Interviewer: The target is the iron-only hydrogenase system regulator from Marinifilaceae: METSAIWIFGVLIHDKEKEDGCVQKILVRYADSIKTRLDLFNVEHWEGHPHGLLLIQVIGSEEEMDLFEKEIYMIEGVEIQHMMFEP

The starting minibinder is: MEFNVRLPSGKIARVIMRPRPDPDIEPGMTRWDVDIYFEGRHVEAPGLPIPSDASLRRAARFLARLVARAAQ

Here is the predicted structure of the unmutated complex.
């Protein structure tokens, strides 16, 4: 019997030119696993704000989610962090 | 719920989590409206679904760290 954990990834885009739409391409590839995508609001009012700040909730195996995180981690101009909730 | 999160830097972020009623949400999940305040800045995460038995303090700490990183 296999249970899937709920993962929450925080994705910070601070260099839009280097990121060049790569985050979105990865999100499309994992669309079936993404339960929630939430753009955090009000950051654009900050002096020196990031270009994007996303919360992405994913359901999947630890192996699948490690690959997802690694793909985003390799993008220049992007930072990623996660939290996992186990069933 | 209100959390004062101490970050690794020693700075404090305030995280307010309020339940948002959602009769259609799947069992075992609850939906929250989250406000995060850090060094005069404010971020909203409206409608965040979280497992009902999850630690809100852990979730608040994660969000606070993310916002603090974004503020640098």
């Amino acid at each position: 019997m296999e249970t899937s954990a709920i993962w929450i990834f925080g994705v910070l885009i601070h260099d839009k030119e280097k990121e060049d739409g790569c985050v979105q391409k990865i999100l499309v590839r994992y669309a079936d696993s993404i339960k929630t995508r939430l753009d955090l609001f009000n950051v654009e009012h900050w002096e020196g704000h990031p270009h994007g700040l996303l919360l992405i909730q994913v359901i999947g195996s630890e192996e699948e989610m490690d690959l997802f995180e690694k793909e985003i981690y390799m993008i220049e101009g992007v930072e990623i962090q996660h939290m996992m909730f186990e069933p | 719920m209100e959390f004062n999160v101490r970050l690794p830097s020693g700075k404090i972020a305030r995280v307010i989590m309020r339940p948002r009623p959602d009769p259609d949400i799947e069992p075992g999940m609850t939906r929250w409206d989250v406000d995060i305040y850090f060094e005069g800045r404010h971020v909203e995460a409206p409608g965040l679904p979280i497992p009902s038995d999850a630690s809100l303090r852990r979730a608040a700490r994660f969000l606070a760290r993310l916002v603090a990183r974004a503020a640098q």

No binder here has been made or tested, and all structures and binding effects are predictions.

The first trial combines binder mutations A45->D, L63->N and R65->K. Is that a predicted upgrade or downgrade for binding?

Designer: A large downgrade. In the starting binder, L63 on the helix rests against target L55, A45 on strand 4 grazes target L40 and L55, and helix residue R65 has no stable contact. The variant cannot be placed reliably. Polar groups probably suit those leucines poorly, but no mutation is isolated.

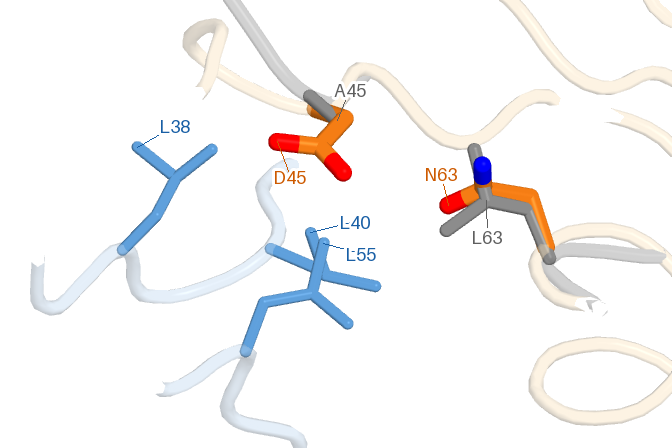
A45->D and L63->N are overlaid on the earlier pose near target L38, L40 and L55, with old side chains gray, new ones orange and target residues blue. Each close-up shows one of several predicted models, with close polar atoms joined by dashes; the text counts only contacts that most of the models share.

Interviewer: True or false: relative to the running best, binder V43->I is predicted to favor binding.

Designer: False; it is about the same. This strand 4 valine touches the target's L40, V43 and W46. Isoleucine keeps those and adds target N42, but losses elsewhere, including the backbone hydrogen bond from binder E44 to target F41, may offset that. Valine stays.

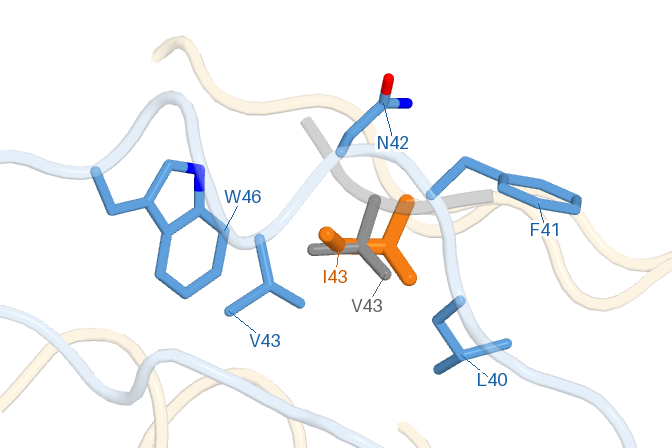
Binder V43->I is shown with target L40, N42, V43 and W46.

Interviewer: Binder L66->E: good idea or bad idea?

Designer: Bad idea; predicted binding drops. From the helix, leucine lies against target G10 and L53. Glutamate keeps both and reaches target Q81, but burying a charge on this nonpolar patch probably costs more than the added contact returns. Leucine stays.

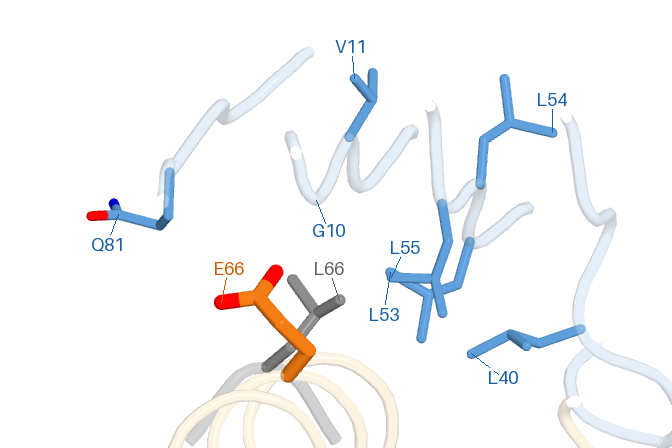
Binder L66->E is shown with target G10, L53 and Q81.

Interviewer: Is a binder with P46->E, R58->G and R69->Y an upgrade or a downgrade?

Designer: A large predicted downgrade. Originally, P46 on strand 4 meets target F41, while on the helix R58 leans on target M83 and R69 forms a salt bridge with target E79. The variant has no dependable bound arrangement. Losing the charge pair, loosening the helix with glycine or replacing the rigid proline could each contribute.

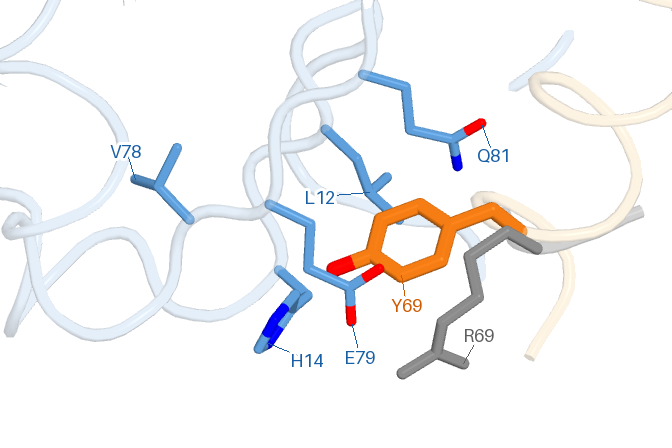
Binder R69->Y is overlaid on the earlier pose near target L12, E79 and Q81.

Interviewer: True or false: binder V43->Y would favor binding.

Designer: False; it is predicted to disfavor it. Tyrosine trades valine's contacts with target L40, V43 and W46 for target F41 and N42. Binder H42 gains a backbone hydrogen bond, but binder R41 and A70 both lose target W46. The ring seems too bulky for a spot that accepts valine or isoleucine.

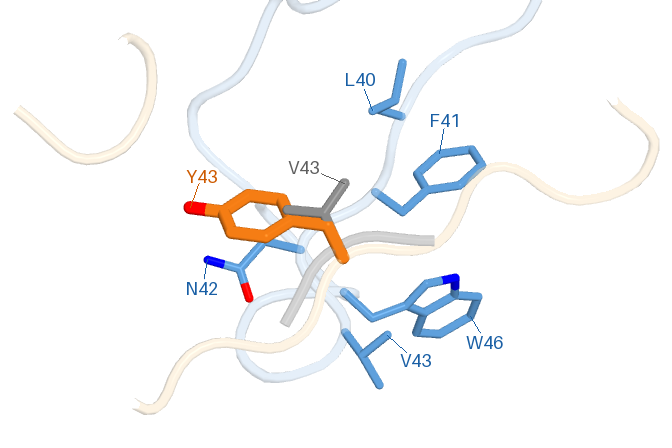
Binder V43->Y is shown with target L40, F41, N42 and W46.

Interviewer: Is binder A70->R a good idea or a bad one?

Designer: A bad one; predicted binding falls sharply. This helix alanine tucks against target L12 and W46, and with arginine the binder finds no convincing placement. There is probably too little room for a long, charged side chain.

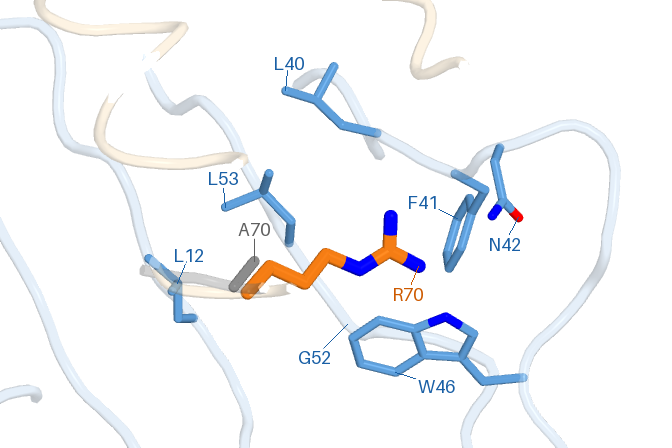
Binder A70->R is shown with target L12, W46 and L53.

Interviewer: Upgrade or downgrade: binder M29->T, S55->V and F62->Y together?

Designer: A large predicted downgrade, so the starting design remains the running best. There, M29 on strand 3 touches target I6, loop residue S55 skims target F85, and F62 on the helix covers target Q81, H82 and M83. How the variant sits is uncertain. Threonine may fall short of target I6, or the tyrosine hydroxyl may fit poorly, but the effects cannot be separated.

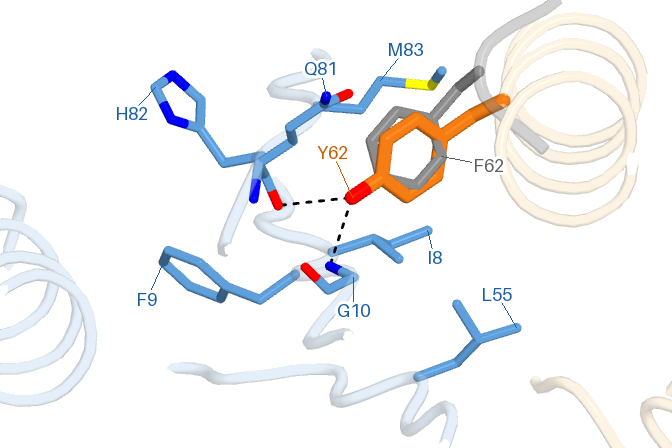
Binder F62->Y is shown with target I8, Q81, H82 and M83.

Interviewer: True or false: binder A59->L is expected to favor binding.

Designer: True. Alanine on the helix hardly reaches target M83 and F85, whereas leucine settles against both. Filling that hydrophobic gap apparently outweighs losing binder E44's backbone hydrogen bond to target F41 and binder A70's contact with target L12. A59->L is carried forward in the new running best.

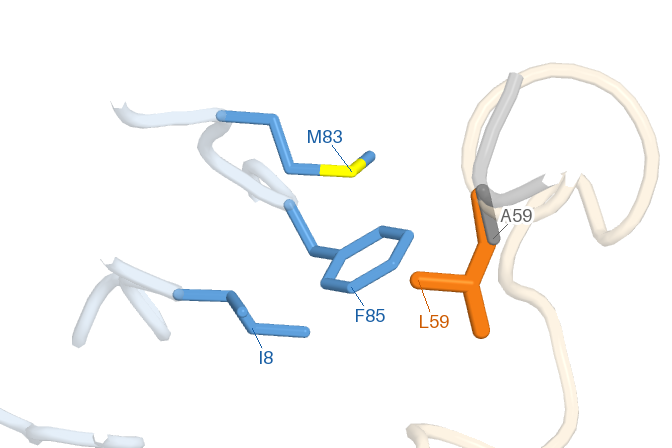
Binder A59->L is shown with target I8, M83 and F85.

Interviewer: What about binder R69->K, good idea or bad?

Designer: Neither, really. Predicted binding holds steady. Lysine preserves the salt bridge from the helix to target E79 and adds contact with target L12, suggesting that either positive side chain serves. The running best keeps arginine.

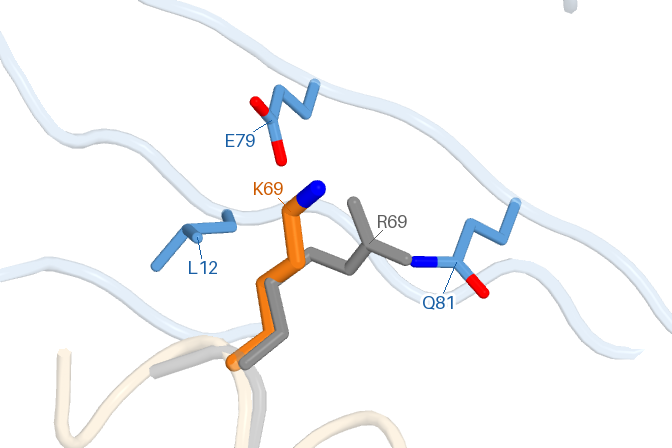
Binder R69->K is shown with target L12, E79 and Q81.

Interviewer: Is binder A71->S an upgrade or a downgrade?

Designer: Neither; a sideways move in predicted binding. Alanine near the helix's end rests on target W46, and serine only brushes it. That contact seems to matter little here, and the mutation is not adopted.

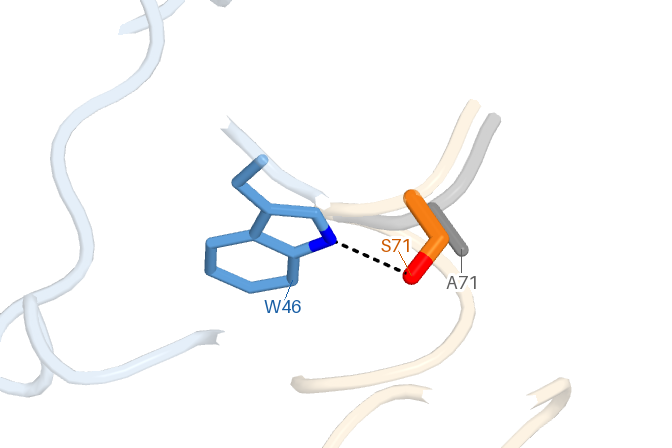
Binder A71->S is shown with target W46.

Interviewer: True or false: combining binder F62->Y, R69->I and A71->V would favor binding.

Designer: False; modelled binding weakens. Tyrosine retains phenylalanine's contacts with target I8, Q81, H82 and M83, and adds hydrogen bonds to the backbone of target I8, G10 and Q81. But isoleucine gives up the salt bridge to target E79, and valine loses alanine's contact with target W46. Those losses may outweigh the new bonds, though no single mutation can be blamed.

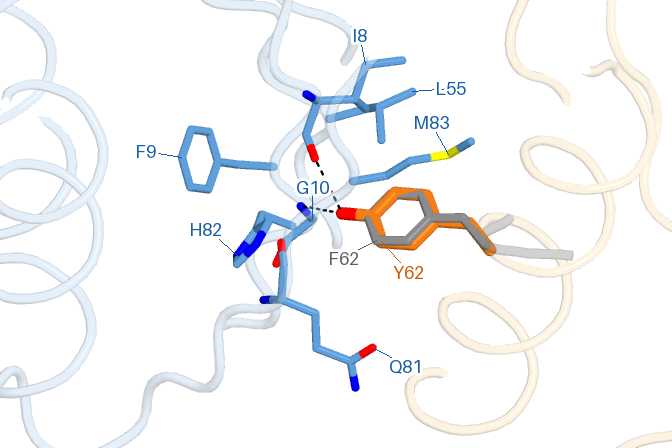
Binder F62->Y is shown with target I8, G10, Q81 and M83.

Interviewer: Binder F62->S on its own: good idea or bad idea?

Designer: Bad idea; expected binding drops steeply. The phenylalanine ring spans target I8, Q81, H82 and M83, and with serine no trustworthy complex emerges. I infer that the ring is an anchor that a small polar side chain cannot replace.

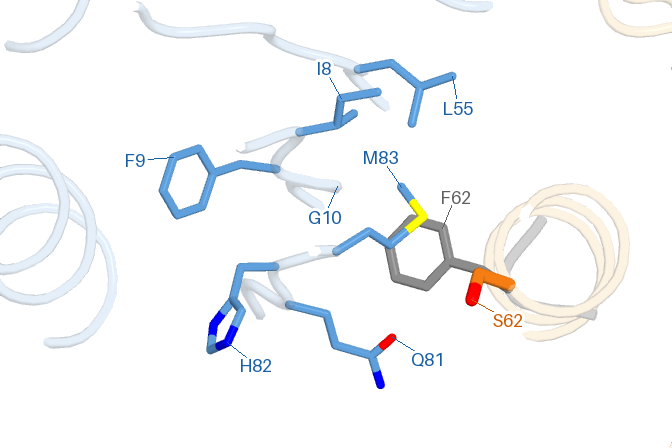
Binder F62->S is shown with target I8, Q81, H82 and M83.

Interviewer: Do binder R41->E, L48->M and L63->F make an upgrade or a downgrade?

Designer: A large computed downgrade. On strand 4, R41 lies against target W46, while glutamate merely grazes target H45. Methionine keeps L48's contacts with target L38 and L55, and phenylalanine on the helix still meets target L55, but binder I50 loses target F85. Charge reversal or crowding around target L55 could be responsible; the contacts don't settle which.

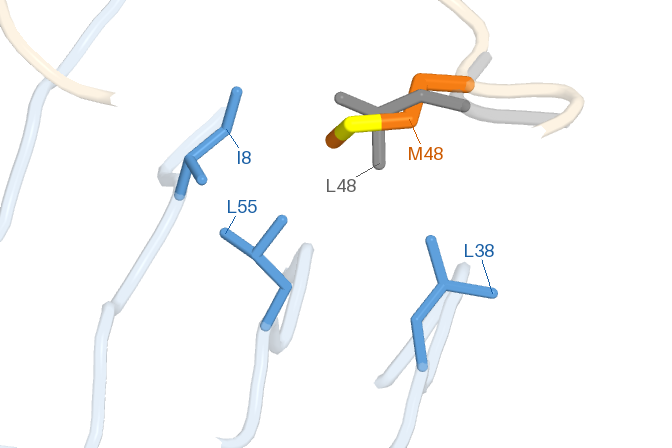
Binder L48->M is shown with target I8, L38 and L55.

Interviewer: True or false: relative to the running best, binder L59->F would favor binding.

Designer: False; predicted binding is essentially unchanged. Phenylalanine keeps target M83 and F85 and also reaches target I8. Leucine perhaps fills enough of this hydrophobic space that more bulk adds little, and it stays.

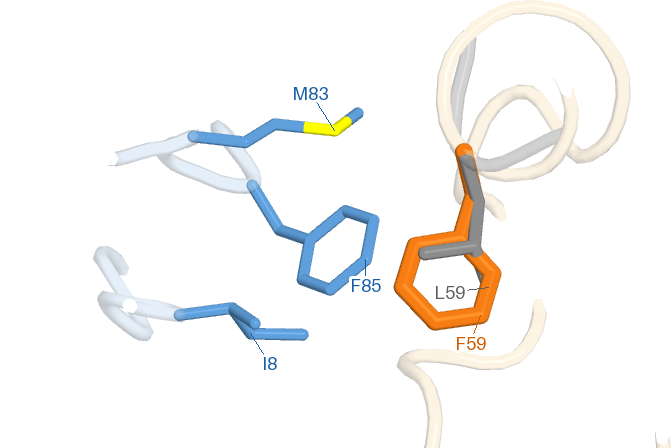
Binder L59->F is shown with target I8, M83 and F85.

Interviewer: Binder I50->L, V67->I and A71->S together: good idea or bad?

Designer: Good idea; predicted affinity rises, and all three enter the running best. On the helix, I67 sits against target W46, which valine scarcely reaches, and S71 maintains alanine's contact with that ring. Binder R41 gains a hydrogen bond to the backbone of target H45. On strand 4, L50 touches target F85 more lightly than isoleucine does. Since A71->S alone is neutral, better packing through I67 is a plausible explanation, but this trial does not isolate it.

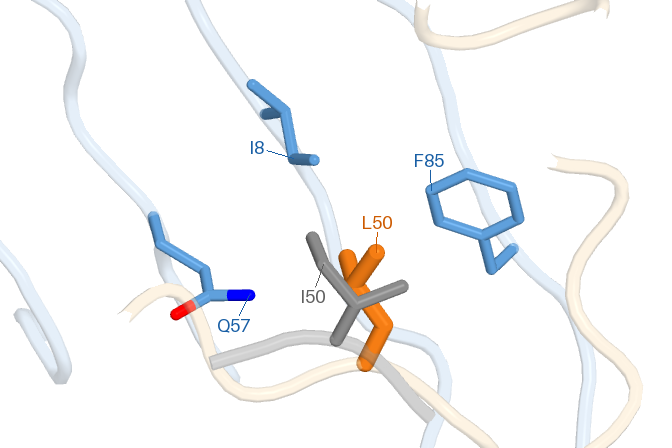
Binder I50->L is shown with target I8, Q57 and F85.

Interviewer: Is binder L48->I an upgrade or a downgrade?

Designer: Neither; the prediction is a sideways move. Both side chains reach from strand 4 to target L38 and L55, so this nonpolar patch seems to tolerate either branching pattern. Leucine stays.

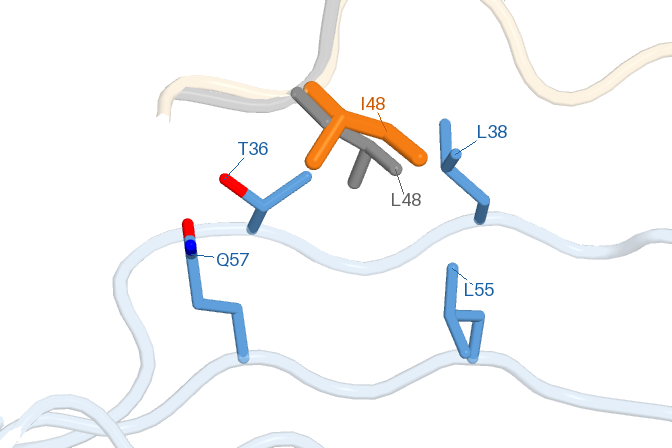
Binder L48->I is shown with target T36, L38, L55 and Q57.

Interviewer: Which design is best overall?

Designer: The one carrying I50->L, A59->L, V67->I and A71->S. It is predicted to bind far better than the start, with a confidently modelled interface.

Its sequence is: MEFNVRLPSGKIARVIMRPRPDPDIEPGMTRWDVDIYFEGRHVEAPGLPLPSDASLRRLARFLARLIARASQ

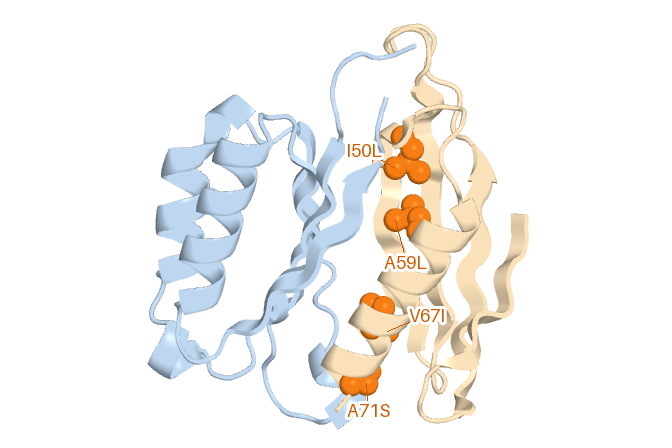
The whole final complex shows the target in pale blue and the binder in pale orange, with side chains that differ from the start as orange spheres.

Interviewer: What does this target want from a binder?

Designer: The predictions favor a hydrophobic helix face with well-matched side chain sizes. On the binder, that means phenylalanine at 62 over target I8 and Q81 through M83, leucine or phenylalanine at 59 beside target M83, and leucines at 63 and 66 against target L55 and G10. Near target W46, they favor a design with binder R41, I67 and small residues at 70 and 71, though the support for R41 and I67 comes from combined mutations. Arginine or lysine at binder 69 pairs with target E79.

Along binder strand 4, valine or isoleucine at 43 suits target L40, and leucine or isoleucine at 48 suits target L38 and L55. Binder E26 pairs with target K35 and binder P49 makes a backbone hydrogen bond to target Q57, though neither is varied.

The predictions argue against a negative charge at binder 66, a long charged residue at 70, tyrosine at 43 and a small polar residue at 62. They favor filling nonpolar gaps while keeping charges where they have a partner.